Side-chain choices in a minibinder against peroxiredoxin

The target is a peroxiredoxin, a member of a family of enzymes that reduce peroxides. The site considered here spans a helix, a neighbouring stretch of strands and several loops, and it mixes hydrophobic side chains with charged ones.

The target sequence is: MLNVGDEAPDFTLMAYDRTMIRLSEYSGNRVILAFYPAAFTGVCTTEMCTFSDSMAKLSNTNVTILGISADNVFANKLFAEENNIKFPLLCDVEREVIKSYDVAIENFGAPGFTASQRSIFVIEEDGSIGYVWIAENPGIEPNYSEIFDYIES

The starting design is a helical minibinder of 90 residues: NSKFKSAEKFQAELAFHRSQLRAFLRDAKLLGLDPKFIALKERIAAEGDSAEAVQRFLTEAQEGFDGDDFNVKMLIAYLKELKEAFEANQ

Predicted structure:
């Protein structure tokens, strides 16, 4: 279990546009990591769209939003294009990052199929975890105002 | 369409597409998707070696499956990009 104050596990993942993104390259910037179980599910769509719509409100902050799921590049690309998602969606196809963040759900909807718990981590400018929220079940959205109030403080 | 600058770049592009198709197949088998859909993915992996072959698979996917199904949409997006890679190498 990762806690506030822990160093965020570093990773490198491919985004849906095939660029490689490494978390530690954001040092000096605050990062919202938004883990979601699967592209094209109702709650995941609402969450990603809400974060995308909120980017203008956060334009005066030094924050980046990264979505992460175990979806492959083509799934996340289709998801982003159909929903006009304006931030990177990272493709943890091998499930290594969702495991390192301790948010993997095994047997998600089918035996052997592993996906991410819905969760939010805010990574501070120094690479430490400043905020953690993990959904009690897949149907629960994050508290967006709480997250944005945290970022703005 | 621009051509790849070297055979090495083209082979890297093919390797990328093949890795994504393997991920598709793995997840599709775990989720118990339609056997005809799984069989199509396997045929693409074995025989999708030209723009013309990929176009035939693209047509088959578009005509033979539910276009509103997320997995079908994803396969179609994959095939379109694979076709573009072959065309750029012409």
């Amino acid at each position: 279990m990762l806690n506030v104050g822990d160093e965020a596990p570093d990773f490198t993942l491919m985004a849906y546009d095939r660029t490689m993104i490494r978390l530690s390259e954001y040092s000096g910037n605050r990062v919202i990591l938004a883990f979601y179980p699967a592209a094209f599910t109702g709650v995941c769509t609402t969450e990603m769209c809400t974060f995308s719509d909120s980017m203008a409100k956060l334009s005066n902050t030094n924050v980046t939003i990264l979505g992460i799921s175990a979806d492959n590049v083509f799934a996340n690309k289709l998801f982003a294009e159909e929903n006009n998602i304006k931030f990177p969606l990272l493709c943890d196809v091998e499930r290594e990052v969702i495991k390192s963040y301790d948010v993997a759900i095994e047997n998600f909807g089918a035996p052997g199929f592993t996906a991410s718990q819905r969760s939010i981590f805010v990574i501070e400018e120094d690479g430490s975890i400043g905020y953690v929220w993990i959904a009690e079940n897949p149907g629960i959205e994050p508290n967006y105002s709480e997250i944005f109030d945290y970022i703005e403080s | 369409n621009s051509k790849f600058k070297s055979a090495e770049k083209f082979q890297a592009e093919l390797a990328f597409h093949r890795s994504q198709l393997r991920a598709f197949l793995r997840d599709a088998k775990l989720l118990g998707l339609d056997p005809k859909f799984i069989a199509l993915k396997e045929r693409i992996a074995a025989e999708g070696d030209s723009a013309e072959a990929v176009q035939r698979f693209l047509t088959e996917a578009q005509e033979g499956f539910d276009g509103d199904d997320f997995n079908v949409k994803m396969l179609i997006a994959y095939l379109k990009e694979l076709k573009e890679a072959f065309e750029a190498n012409q």

All structures and binding effects described here are model predictions, so experiments might show something different.

The binder meets the target with two helices. Helix 1 runs from target Met14 and Arg18, past Val73 and Phe74, to the loops carrying Arg95 and Phe113. Helix 4 lies against target Phe40 and the helical stretch from Phe74 to Glu82. Each trial makes one mutation in the template, meaning the best design so far, and is judged against it.

Trial 1 makes His17→Phe in helix 1, and the result is expected to be a much stronger binder. Both the old and the new ring rest against target Phe74. Since the partner is unchanged, the gain probably comes from chemistry: phenylalanine offers a larger nonpolar face and has no ring nitrogens that must give up water on burial. This variant becomes the template.

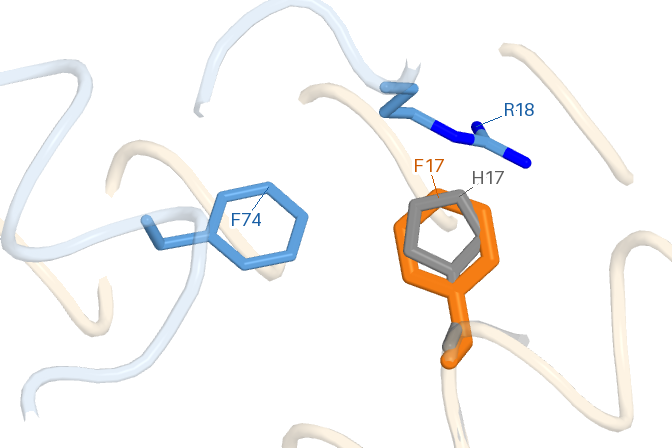
His17→Phe beside target Arg18 and Phe74, with the old side chain in gray, the new one in orange and target residues in blue. Each close-up shows one of several predicted models, with close polar atoms joined by dashes; some don't hold up in repeat predictions, and the text doesn't count them.

Trial 2 changes the adjacent residue, Phe16→Gln, and a much weaker binder is expected. The phenylalanine lies across target Met14, Arg18, Val73 and Phe74, linking the strand and helix parts of the site. The glutamine variant cannot be placed reliably on the target, so its contacts are unknown, though loss of that broad hydrophobic cover is a likely cause. Phe16 stays.

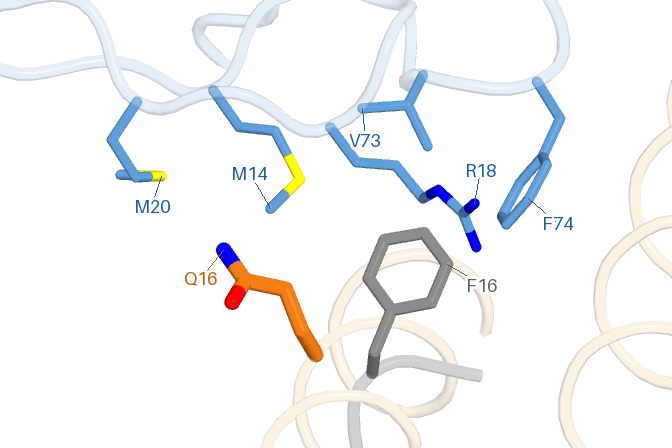
Phe16→Gln with target Met14, Arg18, Met20, Val73 and Phe74.

In trial 3, Arg26→Asn in helix 1 leaves expected binding about the same. The arginine hydrogen-bonds to the backbone of target Val93 and forms a salt bridge with Glu94, but it also sits near the target's positive Arg95. Asparagine makes no lasting contact. The lost attractions and the relieved repulsion may roughly cancel, and the template keeps Arg26.

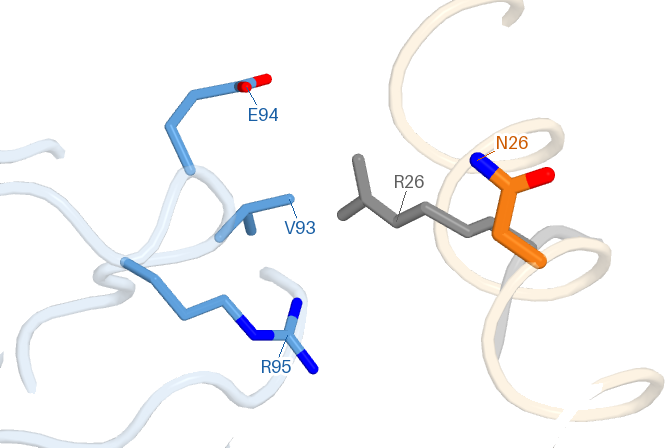
Arg26→Asn near target Val93, Glu94 and Arg95.

Trial 4 moves to helix 4 with Phe70→Met, which is expected to be a comparable binder. The ring touches target Phe40, Ala75 and Leu78, and methionine still reaches Phe40 and Leu78. A flexible hydrophobic chain seems able to do much the same job, but the mutation is not carried forward.

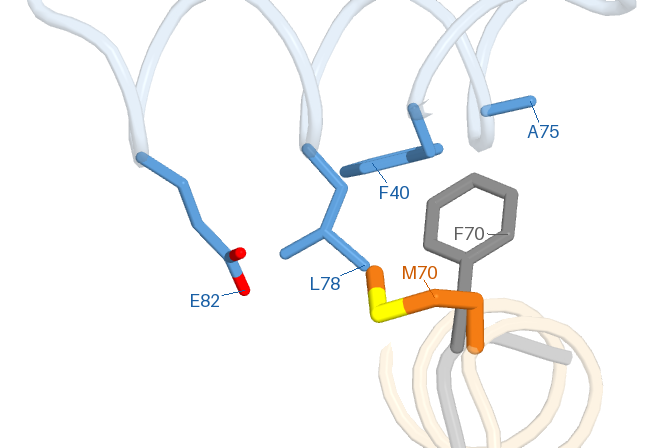
Phe70→Met among target Phe40, Ala75, Leu78 and Glu82.

With Met74→Val, also in helix 4, the design in trial 5 is expected to be a stronger binder. Either side chain sits against target Phe74 and Ala75, so the contacts alone do not explain the gain. Perhaps compact valine fits the space with less flexibility to lose on binding. Val74 joins the template.

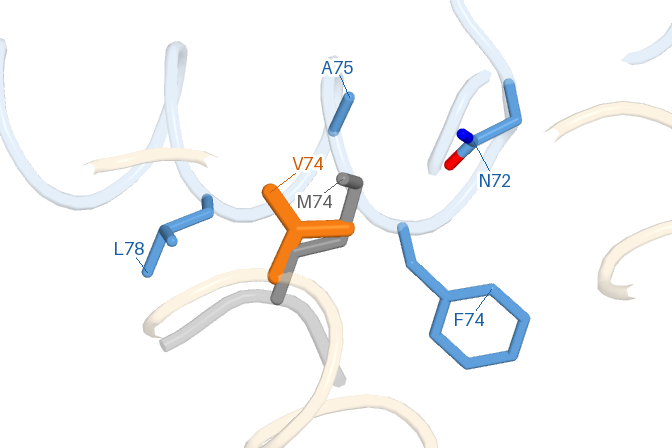
Binder Met74→Val facing target Asn72, Phe74, Ala75 and Leu78.

Trial 6 introduces Phe24→Ser in helix 1, and the expectation is a stronger binder. In this template the phenylalanine only grazes target Asn72, as does the serine, so no new contact accounts for the result. One possibility is that a small polar group suits a spot where a large ring finds little to cover. The template takes on Ser24.

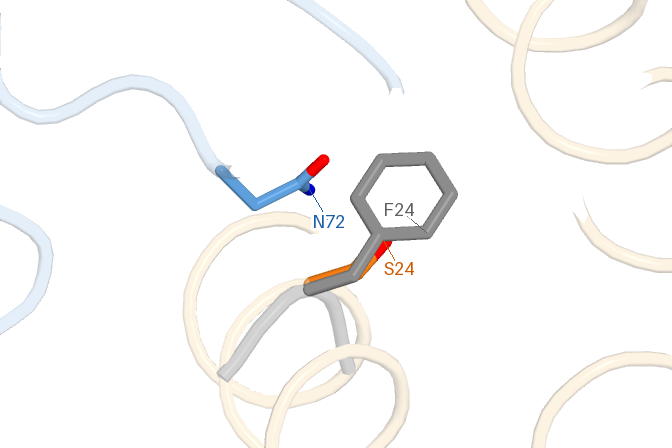
Phe24→Ser next to target Asn72.

Phe16→Gly, in trial 7, is expected to give a weaker binder. With no side chain, position 16 loses its hold on target Met14, Arg18, Val73 and Phe74, and glycine may also loosen the helix. Binder Phe17 now leans on target Arg18, apparently without making up the loss. The template is unchanged.

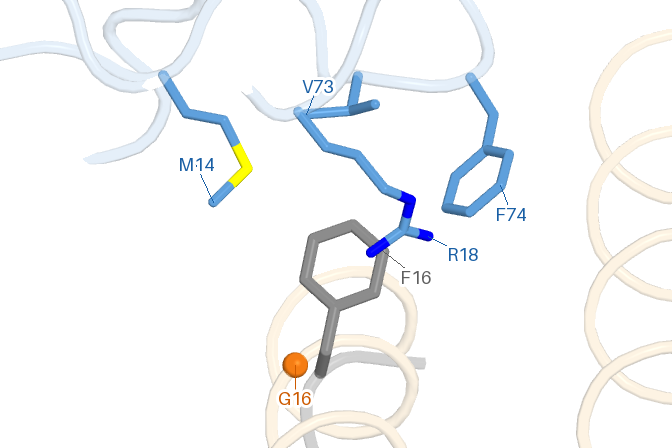
Phe16→Gly with target Met14, Arg18, Val73 and Phe74.

Trial 8 repeats Phe16→Gln, now alongside Val74 and Ser24, and the variant is expected to be a weaker binder. Of the ring's partners, glutamine keeps only target Met14. Target Arg18 picks up a contact with binder Phe17 and a salt bridge with binder Glu81, yet these seem a poor exchange for the aromatic packing. Phe16 is retained.

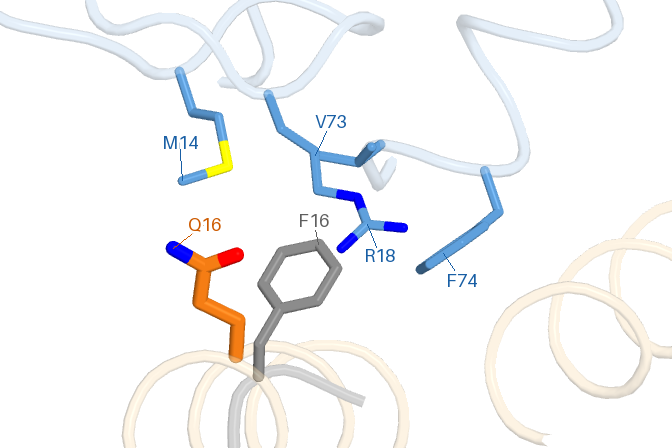
Phe16→Gln beside target Met14, Arg18, Val73 and Phe74.

Trial 9 reverses a charge in helix 4 with Glu81→Arg, and little change in binding is expected. Glutamate lies against target Phe74 and pairs with target Lys77. Arginine keeps the Phe74 contact but puts a positive charge near the lysine. That this is tolerated suggests the salt bridge contributes little overall. Glu81 remains.

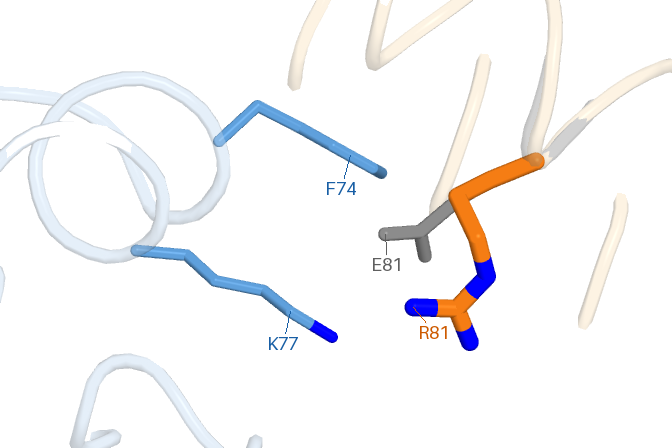
Glu81→Arg near target Phe74 and Lys77.

In trial 10, the binder's Val74→Phe is expected to make it a much weaker binder. In the current template, valine nestles among target Phe40, Phe74, Ala75 and Leu78, whereas the new ring contacts only Ala75. The ring is probably too bulky and rigid for this hollow, so more hydrophobic surface yields less packing. Valine is kept.

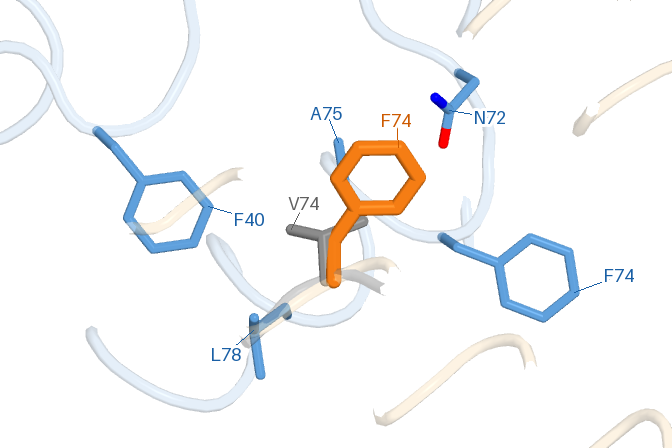
Binder Val74→Phe with target Phe40, Asn72, Phe74, Ala75 and Leu78.

Trial 11 tests Glu81→Trp, for which a weaker binder is expected. Tryptophan rests on target Phe74 and Lys77 but cannot form the salt bridge. Arginine also gives up that bridge, at no clear cost, so the likelier trouble is a bulky, largely nonpolar ring at a position suited to flexible polar chains. The mutation is dropped.

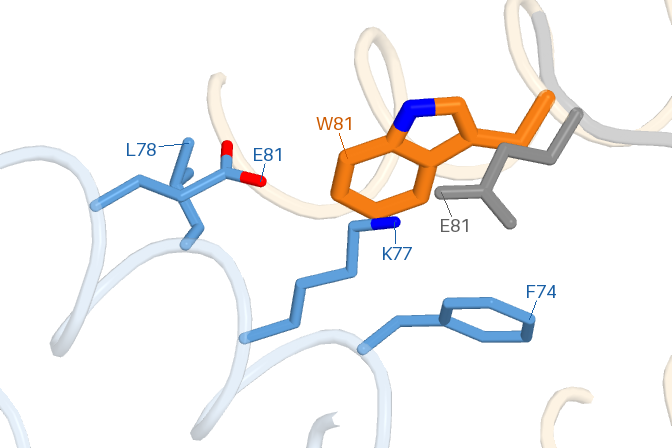
Binder Glu81→Trp beside the target's Phe74, Lys77, Leu78 and Glu81.

The Phe16→Asp variant of trial 12 is expected to be a weaker binder. The short, charged aspartate only brushes target Met14 and Arg18 and no longer reaches Val73 or Phe74. Binder Glu13 also loses its salt bridge to target Arg18, while binder Phe70 gains a contact with target Leu78. A negative charge near the arginine appears to be no substitute for the ring, so Phe16 stays.

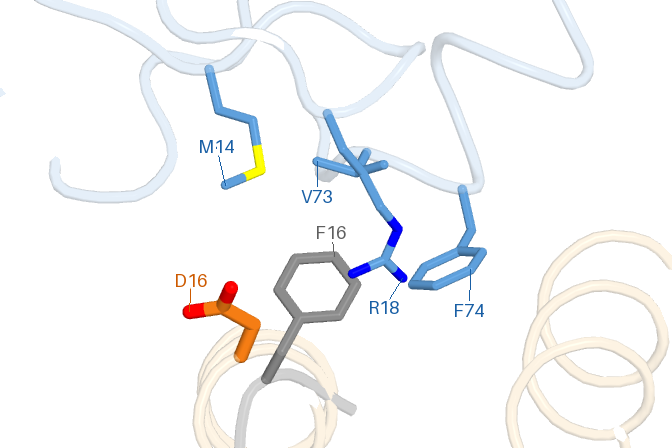
Phe16→Asp near target Met14, Arg18, Val73 and Phe74.

Trial 13 makes Gln20→His in helix 1 and is expected to yield a weaker binder. Glutamine lies against target Val73 and Phe74 and hydrogen-bonds to the Val73 backbone. Histidine touches Asn72 and Phe74 instead, without that bond. Its ring presumably cannot place a polar group where the flexible amide does, and the template keeps Gln20.

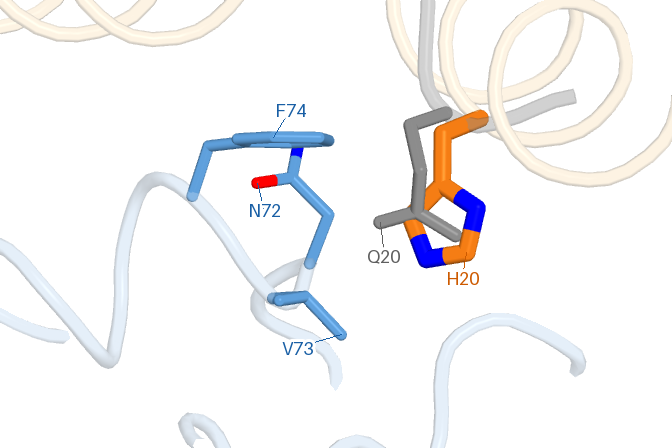
Gln20→His with target Asn72, Val73 and Phe74.

Farther along helix 1, trial 14 introduces Leu31→Asp, and the design is expected to be a weaker binder. Both residues touch target Phe113. Leucine offers that ring a nonpolar surface, whereas aspartate brings a charge that prefers water, which probably makes the same contact less favorable. Leu31 is retained.

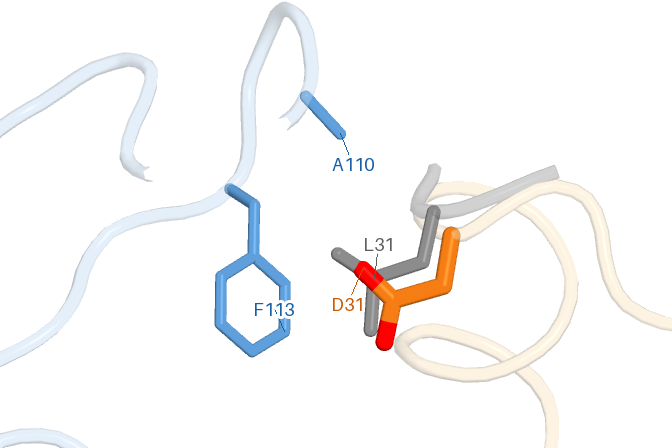
Leu31→Asp next to target Ala110 and Phe113.

In trial 15, Val74→Ile is expected to give a binder of similar strength. Isoleucine keeps valine's contacts with target Phe40, Phe74 and Ala75, though not with Leu78. The hollow seems to accept one more carbon on a similarly branched side chain. Valine stays in the template.

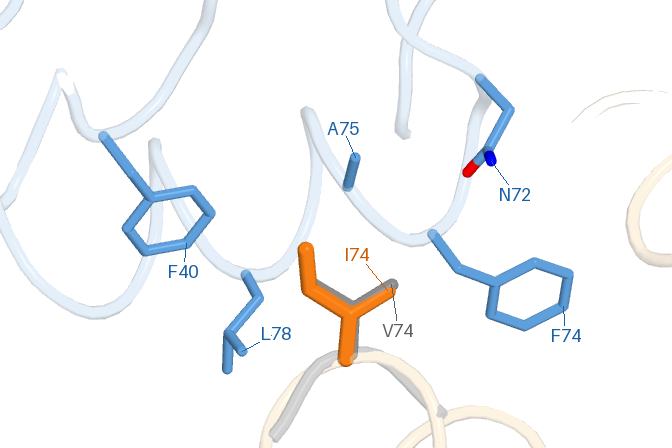
Binder Val74→Ile among target Phe40, Asn72, Phe74, Ala75 and Leu78.

The best design overall carries His17→Phe, Phe24→Ser and Met74→Val, and it is expected to be a much stronger binder than the starting design, with a confidently modelled interface.

Its sequence is: NSKFKSAEKFQAELAFFRSQLRASLRDAKLLGLDPKFIALKERIAAEGDSAEAVQRFLTEAQEGFDGDDFNVKVLIAYLKELKEAFEANQ

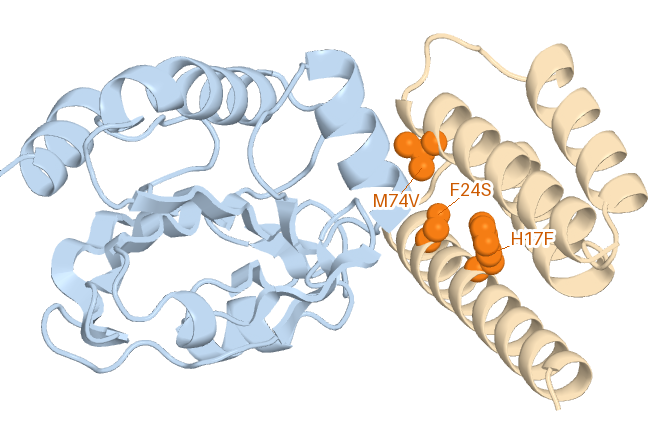
The whole final complex, with the target in pale blue, the binder in pale orange and the side chains that differ from the start as orange spheres.

The predictions favor a binder that surrounds target Phe74, here with Phe16, Phe17 and Gln20 from helix 1 and Val74, Tyr78 and Glu81 from helix 4. They favor phenylalanine at binder position 16, where it reaches across to the target's strands, and at position 17. Position 20 is better served by glutamine, with its bond to the target backbone, than by histidine. Position 74 suits a compact branched residue, valine or isoleucine, and position 31 a nonpolar one against target Phe113.

Elsewhere on the binder, serine is preferred to phenylalanine at position 24, either phenylalanine or methionine serves at 70, and the salt bridges from 26 and 81 appear dispensable. The predictions argue against glycine or polar replacements at 16, a negative charge at 31, and large aromatic rings at 74 or 81.